# Interface changes in an antibody Fv against MazF

The target was the mRNA interferase MazF from Asanoa, possibly a single domain of it: MRAGTLYIADLGERHIRGAEQVGRRPVLIVHSHDYARIPNLALICPLTSTNRGVPNHVPLVPDAENGLRTPCFVMTEQIRAIDLGYLHRQVGRIGNAVLAEVLTILTERLIARR

The starting binder was an antibody Fv with heavy and light variable domains: VH: QVQLQESGPGLVKPSETLSLTCTVSGFSITNAELHWVRQAPGKGLEWLGVILHEIMANYNTPFTSRLTISVDTSKNQFSLKLSSVTAADTAVYYCARYYKKGFDHWGQGTLVTVSS VL: EIVLTQSPDFQSVTPKEKVTITCRASQSVSSKLHWYQQKPDQSPKLLIKHASTLESGIPSRFSGSGSGTDFTLTINSLEAEDAATYYCQQDDRFPLTFGQGTKLEIK

The two are predicted to dock like this:
């Protein structure tokens, strides 16, 4: 699984609390190939169709490569590790420019306070 | 216990919009992966599209300009609209649930005939 | 788009014999291939999921095998009620696609 790929994933329902996204939904793979040396885990950010107007939600415009039909947003604050068994179907790939934007936000958030 | 049931008019005139509704029970539509599949008389199965509640819809390439799939969670329904129909759109239309690995439950199908 | 090609298109078979139906994908779908049975005037019914897993309630005479591009549905000791059309279907990527179908007739 390569960074920038969209999958349909089952984000579970049991023992999830608060504002975390749950249920079956599209997710973006954000881990590097070298990170995949950890067995059975993927690092993902869920997508939402709700525009909350916040800078950590990265817009995705539907196109032939990404397989989306509805405008969506990558929720970078909802990053999590999931078991590979919850990844079902590949939807498509996002463009390199959008992936770079997502990765930049993730890097700044991990380093920066907030 | 899981059930899906298609409903809608069986006859549609050419150039008009075909509208179908699938009513579901026995599972939550909110987190479900729901599809439409059709079968022209004497022909094979053709995947039309999917909706994943509120977030994603994906349509088969020939239908991208004509097909809309939508969900009404308050009614436990999802629907199909296919615009600008021709006789080639005459088919049995199935709604189906995709659960983990395959289409595990299908509606009974409804025949829609496109005729003048 | 992944094209699934089934073989044969049609087969007339004697009861109690073994039947083999193949499905070839134009690109690898790993094990994300499923088999359905459709009897006349009925909805399709899931038989085999994920190449080889038998769906609950399906008789053990049905089995599936394969991975990548080449898949097989086998019916051991065919029964009269197995007269139907059989479809393979992949869900590795969009668009989801079905094979053209294999019609089995019983003699």

The site combined a nonpolar patch (target I8, P26 and V91) with several arginines: target R24, R25 and R89 on strands, and R69 in a loop. Heavy L52, I55 and M56 and light F94 covered the patch, while heavy A57 and Y59 lay against R69. Heavy E33 formed salt bridges with target R24 and R89, and light D91 also paired with R89.

Binder residues are marked heavy or light, and numbering runs sequentially along each chain instead of following an antibody scheme. All structures and binding effects were computed, and none was tested by experiment.

## 1. Heavy Y98->R and light F94->Y

Heavy Y98->R with light F94->Y was predicted to impair binding. Heavy Y98 had grazed target R24 and R89, and light F94 had rested on target I8, R89 and V91. The mutant could not be placed reliably. Either a positive charge near the arginines or a hydroxyl on the nonpolar patch may have been responsible.

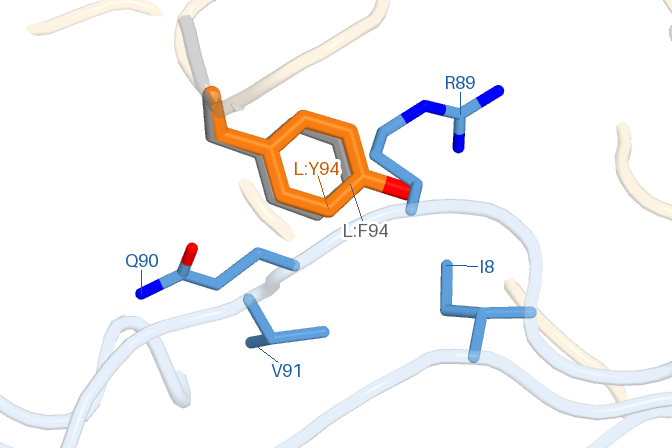
Light F94->Y laid onto the earlier pose, with the old side chain gray, the new one orange and target I8, R89, Q90 and V91 blue. In every panel, a dashed line is a polar contact in that particular model; the text follows the consensus of the predictions, so the two can differ.

## 2. Heavy N31->H and K100->T

Heavy N31->H with K100->T left predicted binding about the same, and neither was kept. Heavy H31, like the asparagine, only brushed the surface around target V22. Heavy T100 replaced marginal contacts with a backbone hydrogen bond to target R24, while heavy I55 lost its packing against target L47.

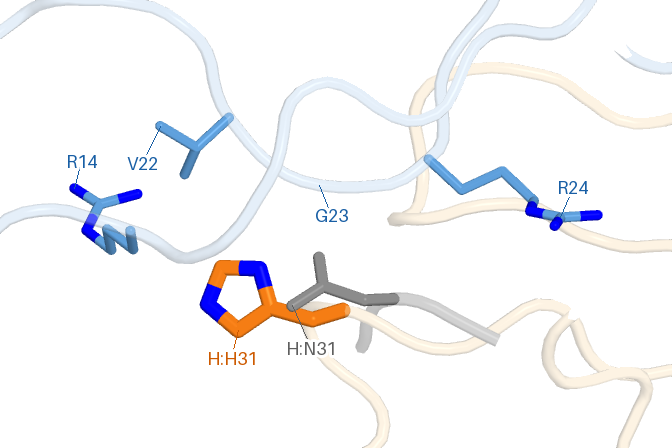
Heavy N31->H beside target R14, V22, G23 and R24.

## 3. Heavy H35->D and L52->Y

The calculation strongly disfavored heavy H35->D with L52->Y. Heavy L52 had nestled among target I8, R24, R25 and P26, whereas heavy H35 had scarcely reached target R89. No dependable pose emerged. Tyrosine may have been too large for the leucine's space, but the changes were not separated.

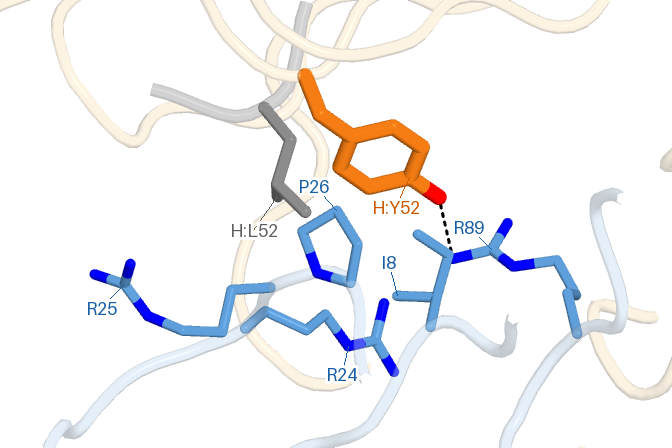
Heavy L52->Y with target I8, R24, R25, P26 and R89.

## 4. Heavy A57->Q and light R93->Y

Heavy A57->Q with light R93->Y was predicted to impair binding severely. Heavy A57 had sat against target R69, and light R93 at the fringe of target R89. Crowding by the longer glutamine was plausible, but the mutant's placement was too uncertain to show it.

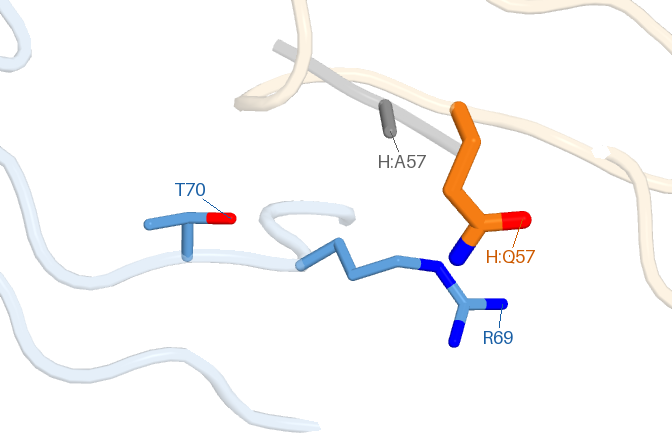
Heavy A57->Q near target R69 and T70.

## 5. Light D91->W

The single change light D91->W was disfavored by the calculation. It removed a salt bridge to target R89 and left no well-defined complex. Lost charge pairing, added bulk or both probably explained the result.

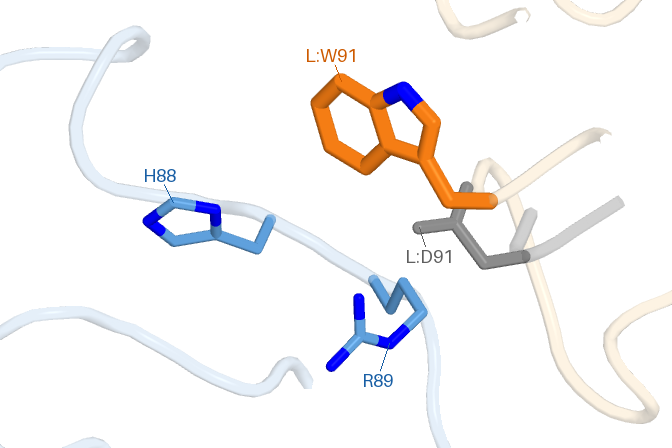
Light D91->W beside target H88 and R89.

## 6. Heavy Y59->R

Heavy Y59->R was predicted to impair binding. The tyrosine had packed against target R69, and the mutant had no trustworthy pose. An aromatic ring can lie comfortably along an arginine, whereas a second positive charge may have been repelled.

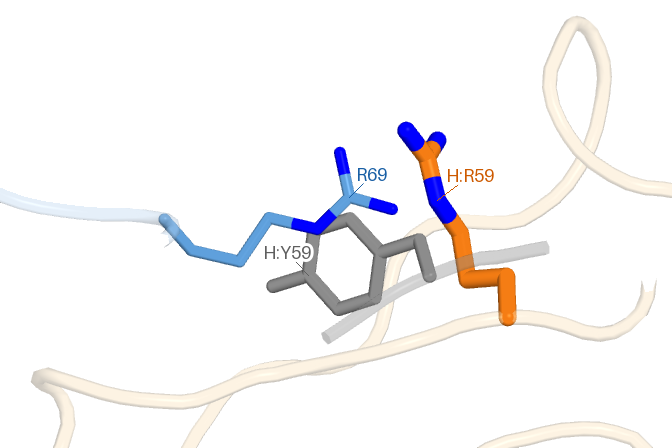
Heavy Y59->R next to target R69.

## 7. Heavy K101->I

Heavy K101->I was predicted to improve binding, and this mutant became the best design so far. Neither side chain touched the target consistently, and packing was lost between heavy I55 and target L47 and between heavy M56 and target P26. The contacts did not explain the gain, although less positive charge may have suited this arginine-rich site.

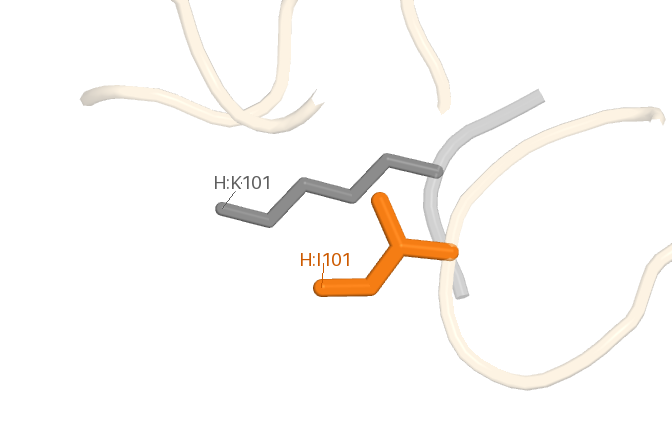
Heavy K101->I, with no target residue close enough to be drawn.

## 8. Heavy I55->G and light F94->S

The calculation favored heavy I55->G with light F94->S, and both were carried forward. Heavy I55 had contacted target P26, S49 and C72 and bonded backbone to backbone with target R69; glycine merely skimmed target T70. Light S94 kept the phenylalanine's packing against target V91, lost that against I8, R89 and Q90, and made a main-chain hydrogen bond with Q90.

The binder shifted. Heavy E54 gained a salt bridge to target R25 and a hydrogen bond to target T48, and heavy T30 paired backbones with target R24. Heavy L52 lost target I8 and R24, and heavy H53 lost its bond to R24. Smaller side chains apparently allowed packing to be traded for polar contacts, though neither change could be credited alone.

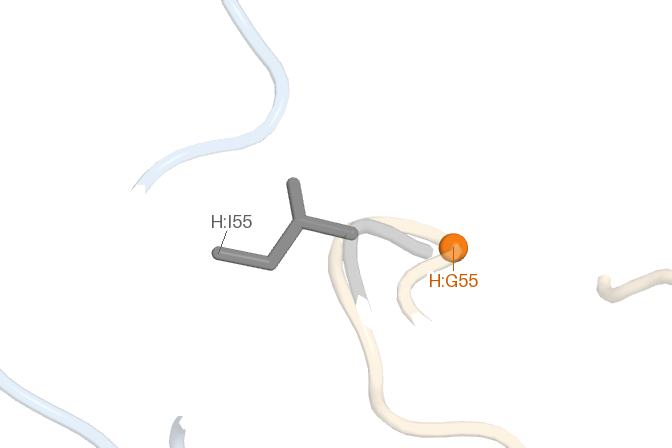
Heavy I55->G, with the old binder laid onto the new pose and no target residue near enough to be drawn.

## 9. Heavy A57->T and light K32->N

Heavy A57->T with light K32->N was predicted to impair binding. Threonine lost the alanine's packing and backbone hydrogen bond with target R69, keeping only glancing contact with that loop. Light N32, perhaps too short, lost the lysine's hydrogen bond to the backbone of target H88. Either loss could have mattered.

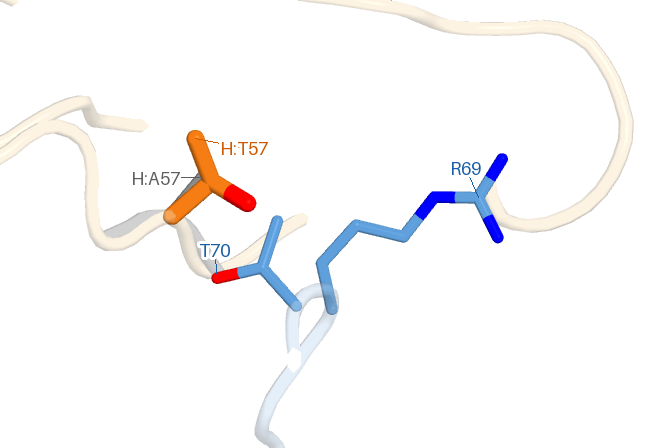
Heavy A57->T near target R69 and T70.

## 10. Heavy E54->H

Heavy E54->H was disfavored by the calculation. Histidine lay against target R25 and kept a bond from its own backbone to target S49, but lost the R25 salt bridge and the hydrogen bonds to target T48 and the S49 backbone. A new bond from the heavy G55 backbone to target T70 did not compensate, suggesting that the carboxylate mattered.

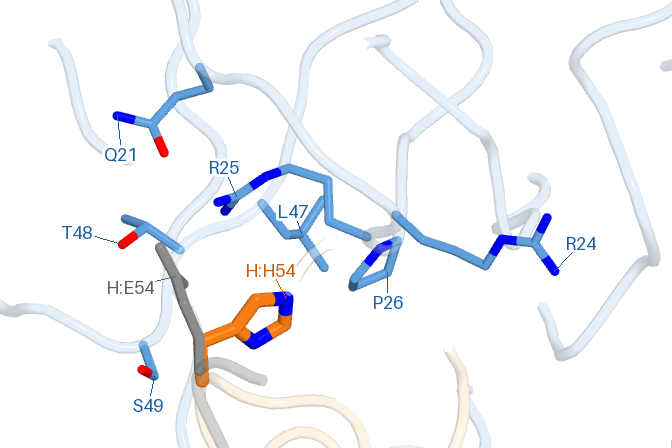
Heavy E54->H among target Q21, R24, R25, P26, L47, T48 and S49.

## 11. Heavy M56->V and A57->T

Together, heavy M56->V and A57->T were predicted to impair binding. Valine retained the methionine's contacts with target P26 and C72. Threonine kept the backbone bond to target R69 and, along with heavy G55, gained hydrogen bonding to target T70. However, it no longer packed against R69, and heavy E54 lost its bond to the target S49 backbone. These losses may have outweighed the new bonds.

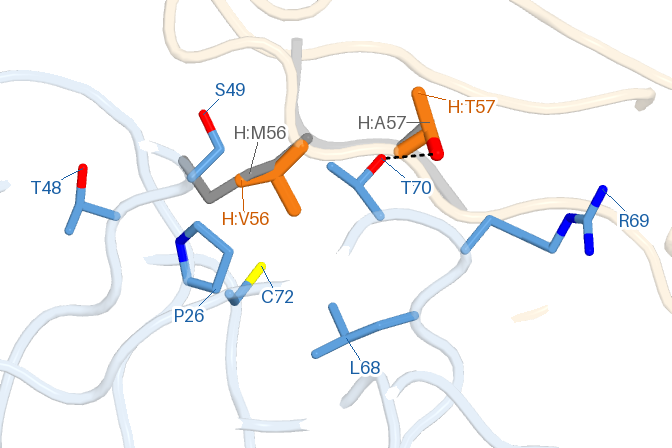
Heavy M56->V and A57->T with target P26, T48, S49, L68, R69, T70 and C72.

## 12. Heavy G55->N and Y98->I

Heavy G55->N with Y98->I was favored by the calculation and became the best design so far. Both positions stayed peripheral, heavy N55 near target T70 and heavy I98 near target R24 and R89. Elsewhere, heavy L52 regained target I8, heavy H53 recovered its bond to the target R24 backbone, and heavy N58 settled against target V91. The benefit seemed indirect and could not be assigned to either change.

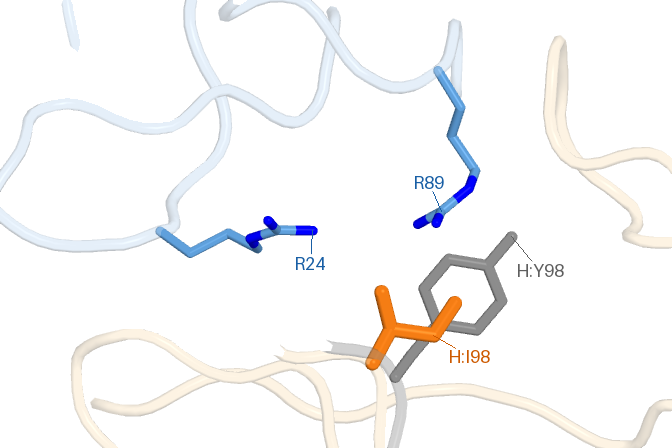
Heavy Y98->I near target R24 and R89.

## 13. Heavy E33->W and H53->L

Heavy E33->W with H53->L was predicted to impair binding greatly. Heavy E33 had bridged target R24 and R89, and heavy H53 had bonded to the R24 backbone. The mutant found no convincing pose, plausibly because hydrophobic side chains could not replace those polar links.

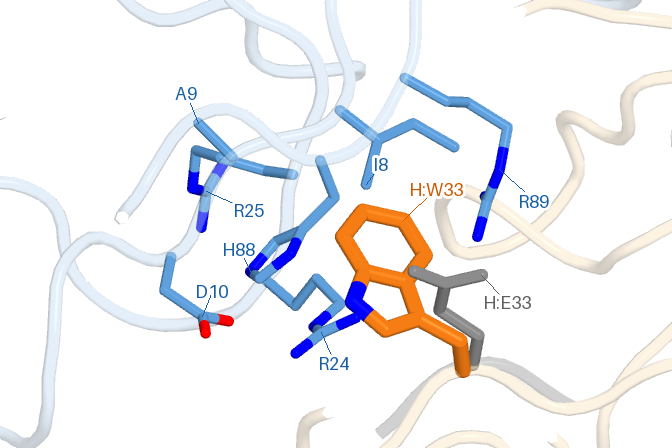
Heavy E33->W laid onto the earlier pose, with target I8, A9, D10, R24, R25, H88 and R89.

## 14. Heavy N31->Q and K100->S

Heavy N31->Q with K100->S was roughly neutral in the calculation and was not retained. Glutamine still lay against target E13 but exchanged the asparagine's hydrogen bond to it for one to the target G12 backbone. Heavy S100 preserved the lysine's backbone bond to target R24, which suggested that this side chain mattered little.

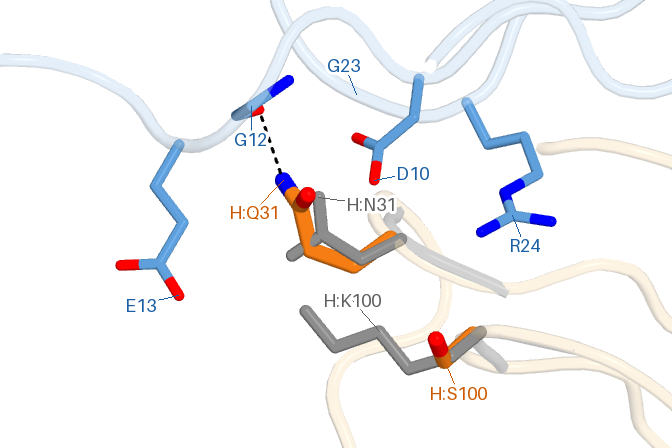
Heavy N31->Q and K100->S with target D10, G12, E13, G23 and R24.

## 15. Heavy T30->Q and N55->I

Heavy T30->Q with N55->I was strongly disfavored by the calculation. Heavy Q30 lost the backbone pairing with target R24. Unlike the peripheral asparagine, heavy I55 packed against target P26, S49 and C72 and bonded to the target R69 backbone. The binder moved, gaining packing against target I8, R24 and R25 but breaking links from heavy E54 to target R25, T48 and S49. This resembled mutant 8 in reverse, so isoleucine may have promoted a competing pose, although glutamine could also have contributed.

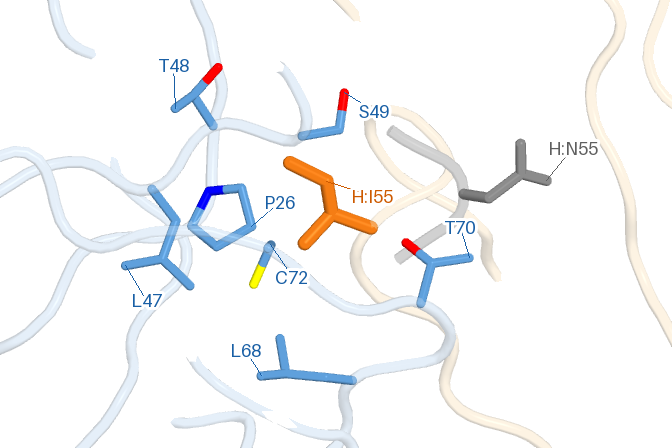
Heavy N55->I, with the old binder laid onto the new pose, beside target P26, L47, T48, S49, L68, T70 and C72.

## 16. Heavy E33->Q and Y99->W

Heavy E33->Q with Y99->W was predicted to impair binding sharply. Glutamine kept the glutamate's size but lacked the charge that had paired with target R24 and R89. Heavy Y99 had bonded to target R24 through its backbone. With no reliable pose, lost charge was a likely cause, but tryptophan's bulk could not be excluded.

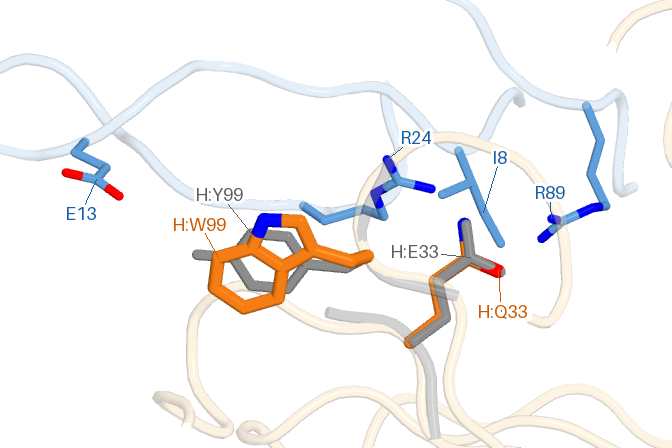
Heavy E33->Q and Y99->W laid onto the earlier pose, with target I8, E13, R24 and R89.

## The best design and what the predictions favored

Mutant 12 was best overall and was predicted to bind far better than the start. Its net changes were heavy I55->N, Y98->I and K101->I and light F94->S, and its interface was modeled with confidence.

Final sequence: VH: QVQLQESGPGLVKPSETLSLTCTVSGFSITNAELHWVRQAPGKGLEWLGVILHENMANYNTPFTSRLTISVDTSKNQFSLKLSSVTAADTAVYYCARIYKIGFDHWGQGTLVTVSS VL: EIVLTQSPDFQSVTPKEKVTITCRASQSVSSKLHWYQQKPDQSPKLLIKHASTLESGIPSRFSGSGSGTDFTLTINSLEAEDAATYYCQQDDRSPLTFGQGTKLEIK

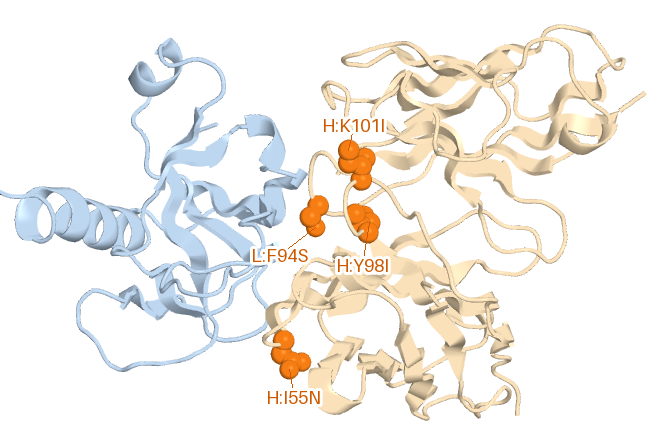
The whole final complex, with the target pale blue, the binder pale orange and side chains that differ from the start as orange spheres.

The predictions favored acidic side chains facing the target's arginines: heavy E33 at R24 and R89, heavy E54 at R25 and nearby T48 and S49, and light D91 at R89. Single changes supported the last two, while heavy E33 was only changed in pairs. Nonpolar heavy L52 and M56 covered the patch around target P26, and small heavy A57 and aromatic heavy Y59 lay against target R69. Backbone hydrogen bonds tied heavy T30, Y99 and K100 to target R24, and light D92 and S94 to target Q90.

The calculation preferred isoleucine to lysine at heavy 101 and tolerated the changes at heavy 31 and 100. Paired changes pointed to glycine or asparagine at heavy 55, isoleucine at heavy 98 and serine at light 94. The predictions argued against removing the interface carboxylates, placing arginine beside target arginines, enlarging heavy 52 or 57, and gaining packing at the expense of the polar network around heavy E54.